# Reading a nanobody interface on a DUF4142 protein

Our target was a DUF4142 domain-containing protein from an unclassified Dyadobacter, possibly just one domain of it. The site was a mostly helical surface, mixing charged side chains with nonpolar ones.

Here is the target sequence: MKIATYTLITIICLSSLSCTLNEPPVPPEIDKQFVRSASDLNLLCMRAGETALNRSTAPDLRRYAGESVAFANAMNRELIALGWQKRIPVKELSDAGTGKIDSLRAEPGESFDAAFMEMVVTAHYDLVAVYEMEVASGQDMSIRAWARTKLPIIRENLEKAILVKDSI

And here is the starting binder, a nanobody of 120 residues: EVQLVESGGGLVQPGGSLRLSCTTSTSLSDLYIVGWYRQAPGKQRELVASIIRTGGTGYADSMKGRFTISRDNARNTVFLEMNNLTTEDTAVYYCNAKKFLRRGGSAEYWGQGTQVTVSS

Modelled complex:
């Protein structure tokens, strides 16, 4: 079937349908870096928020931490699905991220909330940069469009994180 | 106020190489993205390469494989290695950086530029 080919297209020589027999296109390095970096930062925020739910007793911080975990998890599910479609494996939290979580867990009780919020704000600065780079320089059009769609939400979350940090 | 100072431009023959430097007046950890732009005579300013605080890099398609951006945090310097230059690379090269503002949004800073001329 021709469809197989160009899938189809090469169709010219083939039997049919979206051709899983062809070697899949290799995604550009910048798009791979985006998916992996955005996922690593989401995982960092998830683990940091989970840590805050175990350590902080401040009700507003705990509410924020819960919301942050839920948002990062939802975003990471979308990145995993996108990565699956584009042959970009999403990885576990990086060694650097794990080290940051270990440092957070070691914070004394009186400085924990400030350290948590500093980590989350910094992670959101990095998320904005990662998304802005994909929007500006990405080469896979669907990944780039997805990043463009999400960037305003990431910026809103940065602003929220800054406000919460300033309130403590 | 962040100041950006470019250096390393000059005259080079086709096929040659140059290394541009952008030294920042603040820690690179305060700048979430640093980039190189260029403007050839009569053309609009265009992105060449960028590097984010965590080390990820991006390049315009036309620069693929010929240019490399990197950073040295200890020197507060971002580099652009340019190889296999052609006359089409002749332009003023500008460093650009963005810093997040406390209330949201970002501030953008530009250097004064360094001339790169590729000519026989």
């Amino acid at each position: 079937m021709k469809i197989a080919t160009y899938t189809l297209i090469t169709i010219i020589c083939l039997s049919s349908l979206s051709c899983t027999l062809n070697e899949p296109p290799v995604p550009p390095e910048i798009d791979k870096q985006f998916v992996r970096s955005a996922s690593d930062l989401n995982l960092l925020c998830m683990r940091a928020g989970e840590t805050a739910l175990n350590r902080s007793t401040a009700p507003d911080l705990r509410r924020y931490a819960g919301e942050s975990v839920a948002f990062a998890n939802a975003m990471n599910r979308e990145l995993i699905a996108l990565g699956w479609q584009k042959r970009i494996p999403v990885k576990e939290l990086s060694d650097a991220g794990t080290g940051k979580i270990d440092s957070l867990r070691a914070e004394p009780g009186e400085s924990f909330d400030a350290a948590f919020m500093e980590m989350v704000v910094t992670a959101h600065y990095d998320l904005v940069a990662v998304y802005e780079m994909e929007v500006a320089s990405g080469q896979d059009m669907s990944i780039r469009a997805w990043a463009r769609t999400k960037l305003p939400i990431i910026r809103e979350n940065l602003e929220k994180a800054i406000l919460v940090k300033d309130s403590i | 106020e962040v100041q950006l100072v470019e250096s390393g431009g000059g005259l080079v023959q086709p096929g040659g190489s140059l290394r541009l430097s952008c030294t920042t007046s603040t820690s690179l950890s305060d700048l979430y993205i640093v980039g190189w732009y260029r403007q050839a005579p009569g053309k609009q300013r265009e992105l060449v390469a960028s590097i984010i605080r965590t080390g990820g890099t991006g390049y315009a398609d036309s620069m693929k494989g010929r240019f490399t951006i990197s950073r040295d945090n200890a020197r507060n310097t971002v580099f652009l290695e340019m190889n296999n230059l052609t006359t089409e690379d002749t332009a003023v090269y500008y460093c650009n950086a963005k810093k997040f503002l406390r209330r949201g949004g970002s501030a953008e800073y530009w250097g004064q530029g360094t001339q790169v001329t590729v000519s026989s």

Nothing you will meet here was measured; every structure and every effect was predicted. A script chose the changes, and each candidate was built on and compared with the best design so far, which I'll call the reference. Numbering runs sequentially along each chain, with no antibody scheme.

## 1. L101S

We began in the binder's CDR3 with L101S, which was expected to help, and it became the reference. The leucine had only grazed target Y125 and I162, and the serine just brushed I162. Meanwhile, binder Y32 in CDR1 gained packing against target Y125. Perhaps a greasy side chain with so little to do was hindering the fit.

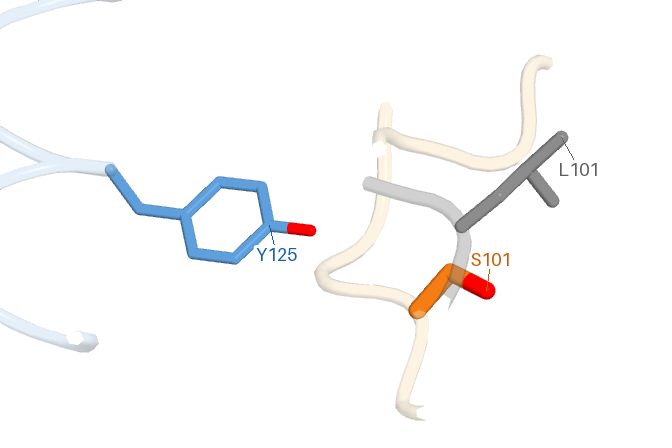
L101S beside target Y125, with the old side chain in gray, the new one in orange and the target in blue. Each close-up shows one of several predicted models, with close polar atoms joined by dashes; the text counts only contacts that most of the models share.

## 2. F100R/G105Y

Together, the CDR3 changes F100R/G105Y were expected to help, and both went into the reference. The phenylalanine had packed against target Y125. Arginine kept that packing and added a salt bridge to target E118 and a hydrogen bond to T122, as its long stem and charged tip allow. At binder 105, the backbone hydrogen bond moved from target E159 to Y125, and the new ring lay against R155 and L158. This candidate alone could not divide the credit.

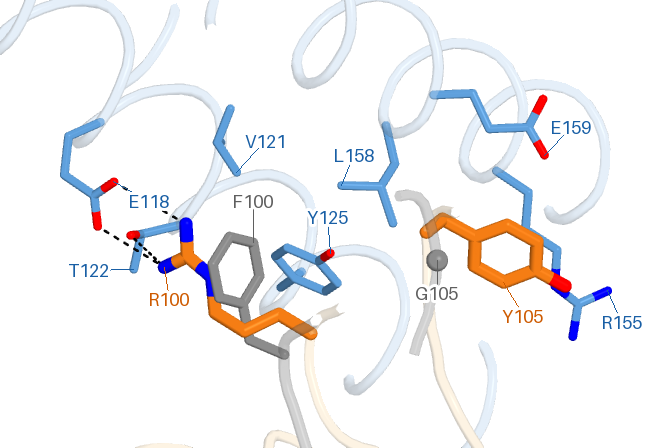
F100R/G105Y among target E118, T122, Y125, R155, L158 and E159.

## 3. R100S

R100S was expected to hurt, so the arginine stayed. Serine still packed against target Y125 but lost the links to E118 and T122, and binder Y105 slipped off target L158. I would infer that the arginine's reach and charge mattered.

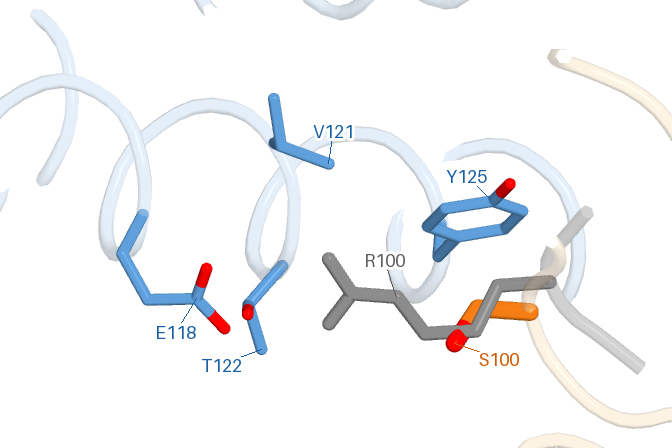
R100S with target E118, V121, T122 and Y125.

## 4. Y32A/Y105L

Next came Y32A/Y105L, a pair expected to hurt and not kept. Binder Y32 had rested on target Y125 and A129, whereas alanine hardly reached A129, against which binder I33 now packed. Leucine at 105 traded the tyrosine's contacts for target V128 and A129, and binder R100 lost its bonds to target E118 and T122. The whole binder seems to have shifted, though neither change can be blamed alone.

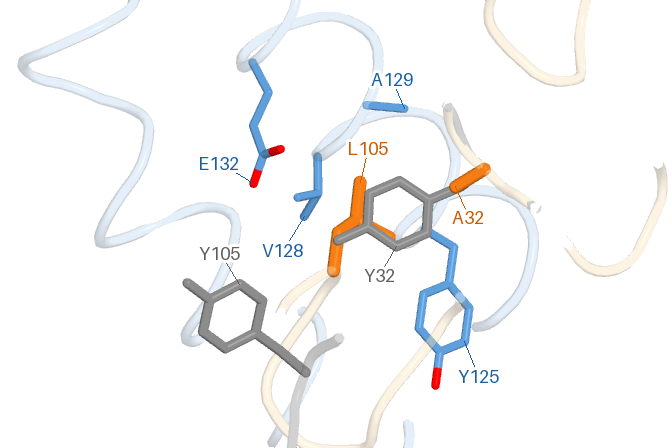
Y32A/Y105L near target Y125, V128, A129 and E132, with the old binder laid onto the new pose.

## 5. Y59W/Y105V

With Y59W/Y105V, little difference was expected, and the reference stood. In CDR2, either ring at 59 merely skimmed target S137. Valine at 105 kept the backbone hydrogen bond to target Y125 and packed against L158 and E159 instead of R155 and L158, hinting that the ring was replaceable.

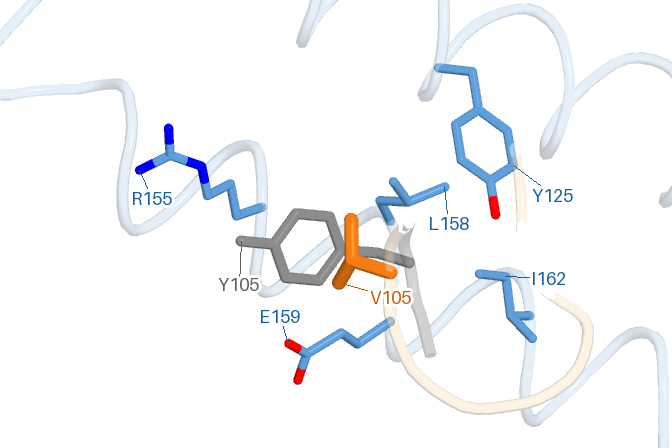
Y105V with target Y125, R155, L158, E159 and I162.

## 6. G56N

The CDR2 change G56N was expected to be neutral and was set aside. Glycine had been in faint contact with target M133; asparagine packed against Q33 and hydrogen-bonded to S37. Why no gain? Possibly the new bond only replaced one with water.

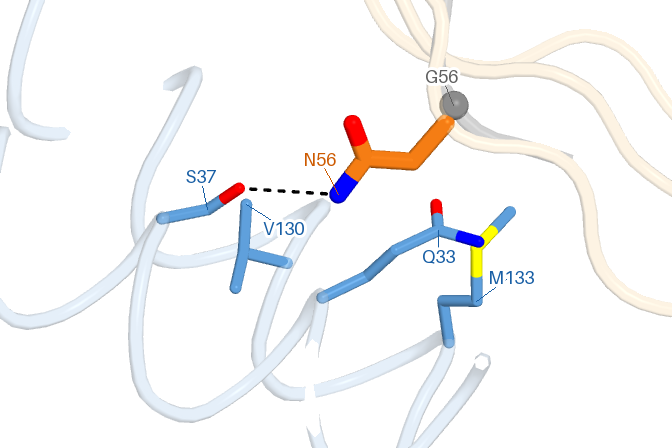
G56N near target Q33, S37, V130 and M133.

## 7. Y105W

Y105W was expected neither to help nor to hurt, and we kept the tyrosine. Tryptophan packed against target R155 but gave up L158 and the backbone bond to Y125. Even that bond appeared dispensable here.

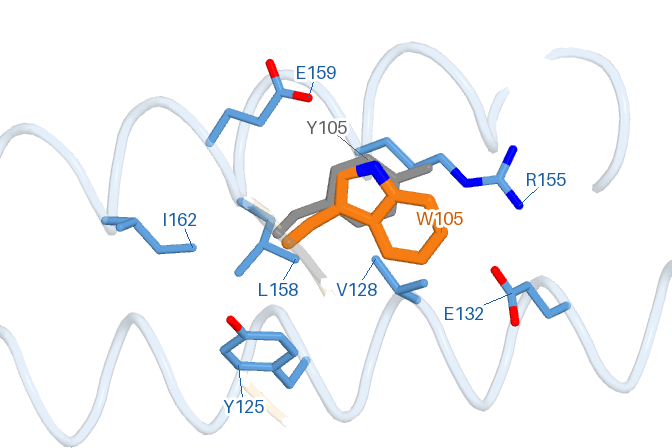
Y105W amid target Y125, R155, L158 and neighbouring residues.

## 8. R53K/R102K

R53K/R102K was expected to hurt badly, and both arginines remained. In CDR2, lysine at 53 preserved the salt bridge to target D126. In CDR3, either residue at 102 only grazed target I162 and D166. So the contacts did not explain the drop. Arginine's flat tip offers more hydrogen bonds than lysine's, but we could not tell which position suffered.

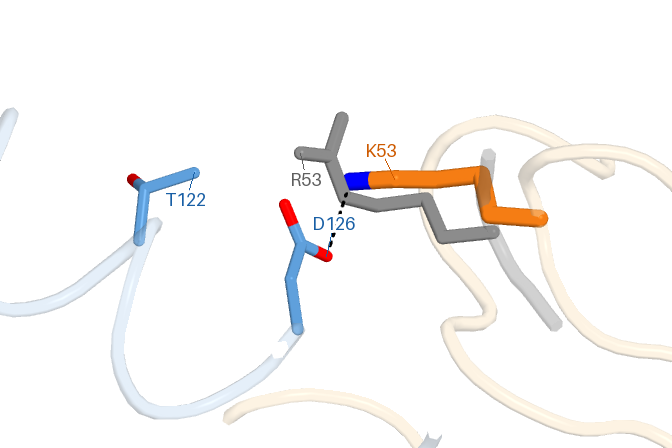
R53K with target T122 and D126.

## 9. R53N

On its own, R53N was expected to hurt a great deal, leaving the reference in place. The short, neutral asparagine scarcely reached target D126, so the salt bridge disappeared, and binder Y105 lost its packing on target L158. This suggested that arginine at 53 was an anchor.

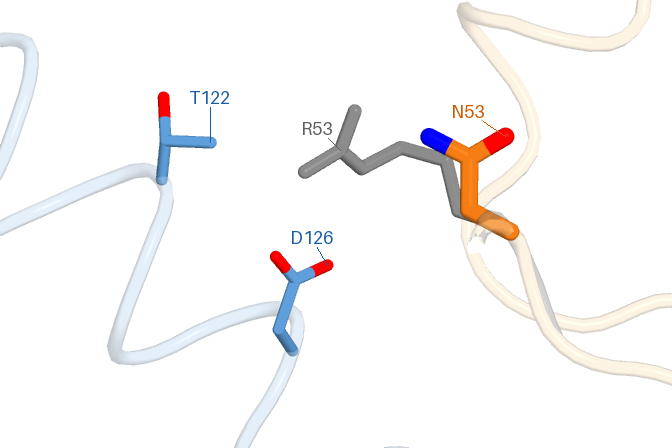
R53N with target T122 and D126.

## 10. Y105G

Going back to glycine, Y105G, was expected to make little difference and was not adopted. The backbone bond to target Y125 survived, while packing on R155 and L158 went, as did a hydrogen bond from binder D61 to target Q139. With the side chain this expendable, F100R probably supplied most of the gain in candidate 2.

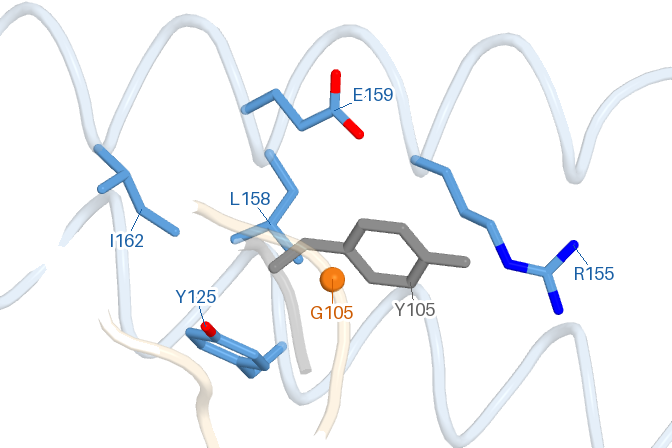
Y105G with target Y125, R155, L158, E159 and I162.

## 11. G104D

G104D, again in CDR3, was expected to help and gave us a new reference. Glycine had brushed target Y125 and I162, yet aspartate made no lasting contact with the target. Next door, binder Y105 moved from target L158 onto I162. The benefit may have come from shaping the loop, but the contacts did not settle it.

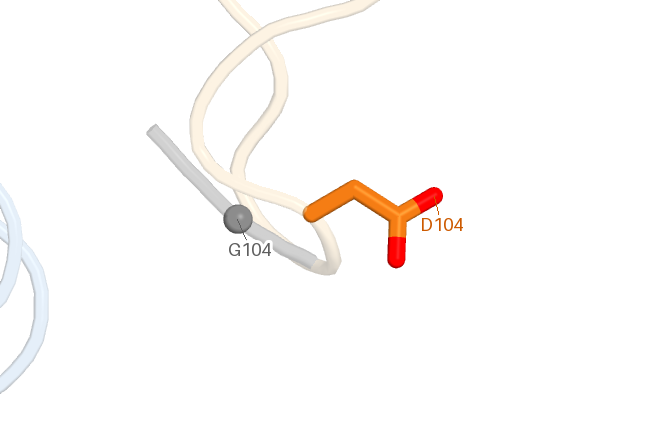
G104D, with no target residue close enough to be drawn.

## 12. S101L

Restoring leucine with S101L was expected to hurt, so serine stayed. Both residues made a backbone hydrogen bond to target Y125, but binder Y105 swung back from target I162 to L158. As in candidate 1, serine was preferred, perhaps because it let its neighbours settle.

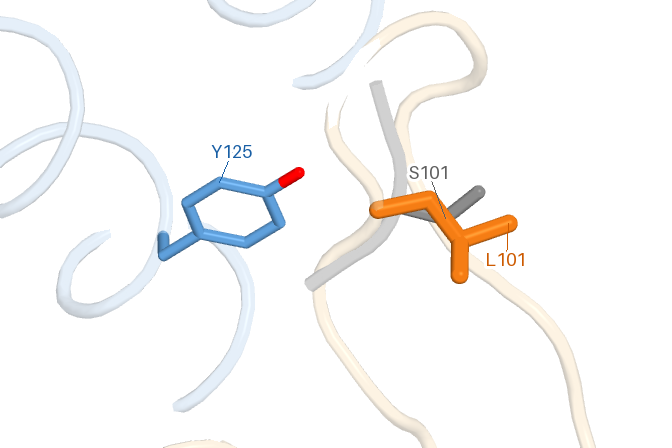
S101L beside target Y125.

## 13. G56N

On the current reference, G56N was again expected to have no real effect and was left out. Where glycine had skimmed target Q33 and M133, asparagine packed on Q33 and bonded to S37, and binder I52 gained packing on target V130. More contacts did not mean a better prediction.

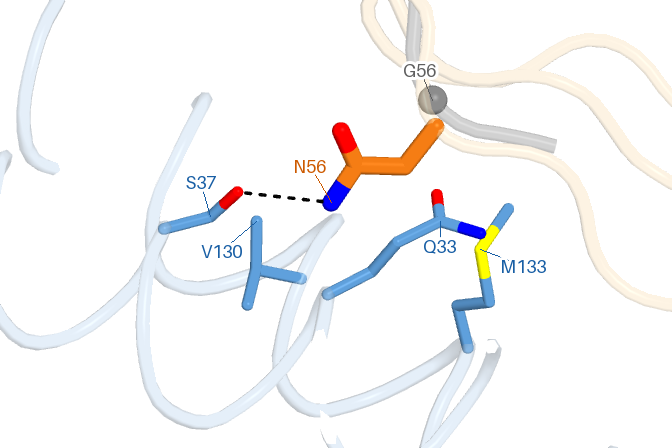
G56N with target Q33, S37, V130 and M133.

## 14. I52F

The CDR2 change I52F was expected to hurt severely and was dropped. Isoleucine had nestled against target A129 and M133. With phenylalanine, the binder could not be placed with any confidence, so we had no new contacts to trust. The ring may have been too bulky for this nonpolar patch.

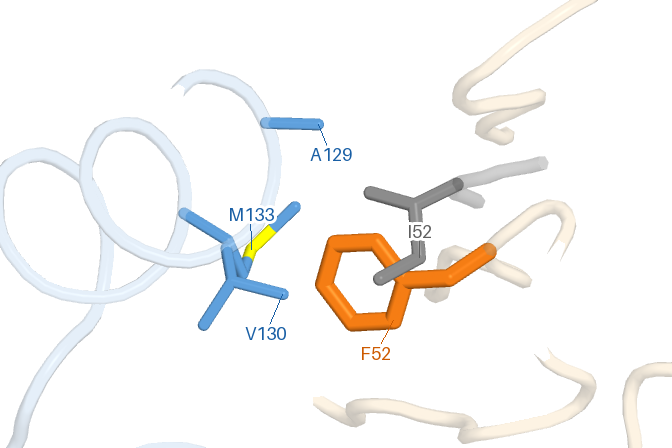
I52F near target A129, V130 and M133.

## 15. R100K/Y105K

R100K/Y105K was expected to hurt heavily, and the reference held. Lysine at 100 kept the arginine's contacts with target E118, T122 and Y125. Lysine at 105 lost the backbone bond to target Y125, which it now only brushed, and the packing on E159 and I162. A positive charge near target R155 might be unwelcome, or lysine might be a poorer anchor at 100; neither change was tried alone.

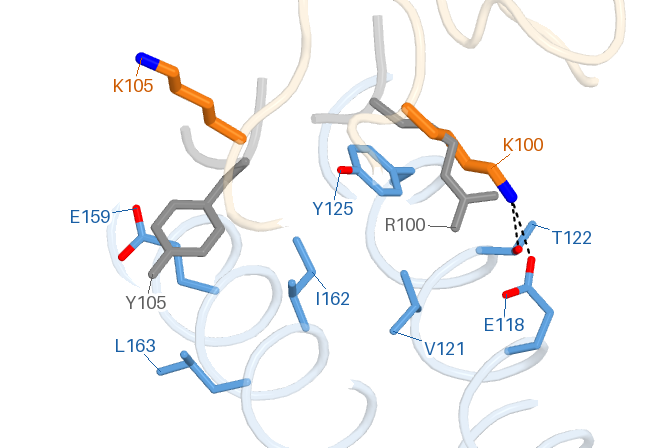
R100K/Y105K among target E118, T122, Y125, E159, I162 and their neighbours.

## What this target wants

The best design was candidate 11, carrying F100R/L101S/G104D/G105Y. It was predicted to be far better than the start, with a confidently modelled interface.

Here is its sequence: EVQLVESGGGLVQPGGSLRLSCTTSTSLSDLYIVGWYRQAPGKQRELVASIIRTGGTGYADSMKGRFTISRDNARNTVFLEMNNLTTEDTAVYYCNAKKRSRRDYSAEYWGQGTQVTVSS

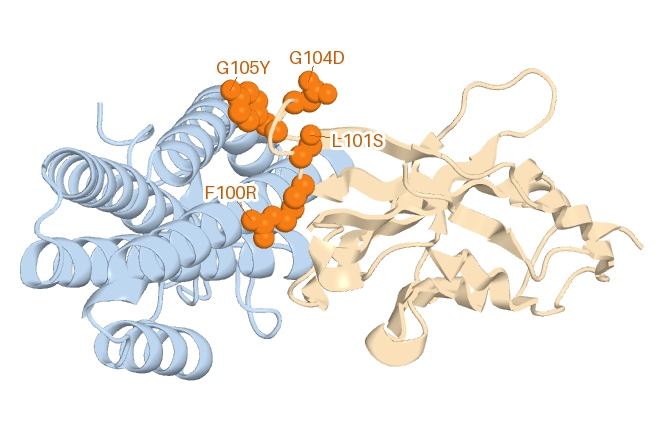
The whole final complex, with the target in pale blue, the binder in pale orange and the side chains that differ from the start as orange spheres.

So what did the predictions favor? First, arginines facing the target's acidic residues: binder R53 against target D126, and binder R100 against target E118 and T122. Binder K98 and R102 also formed salt bridges, to target E132 and D166, though neither was tested alone.

Second, they favored well-fitted packing, with binder I52 on target A129 and M133, and binder Y32 on target Y125 and A129, although Y32 was only changed in a pair. Within CDR3, they preferred serine to leucine at 101 and aspartate to glycine at 104. Binder 105 tolerated glycine, valine or tryptophan, at least before G104D, and extra contacts at binder 56 brought nothing.

The predictions argued against a bulky ring at binder 52, short neutral side chains at 53 or 100, and treating lysine as a free substitute for arginine: both candidates containing that swap fared far worse, even with the salt bridges intact.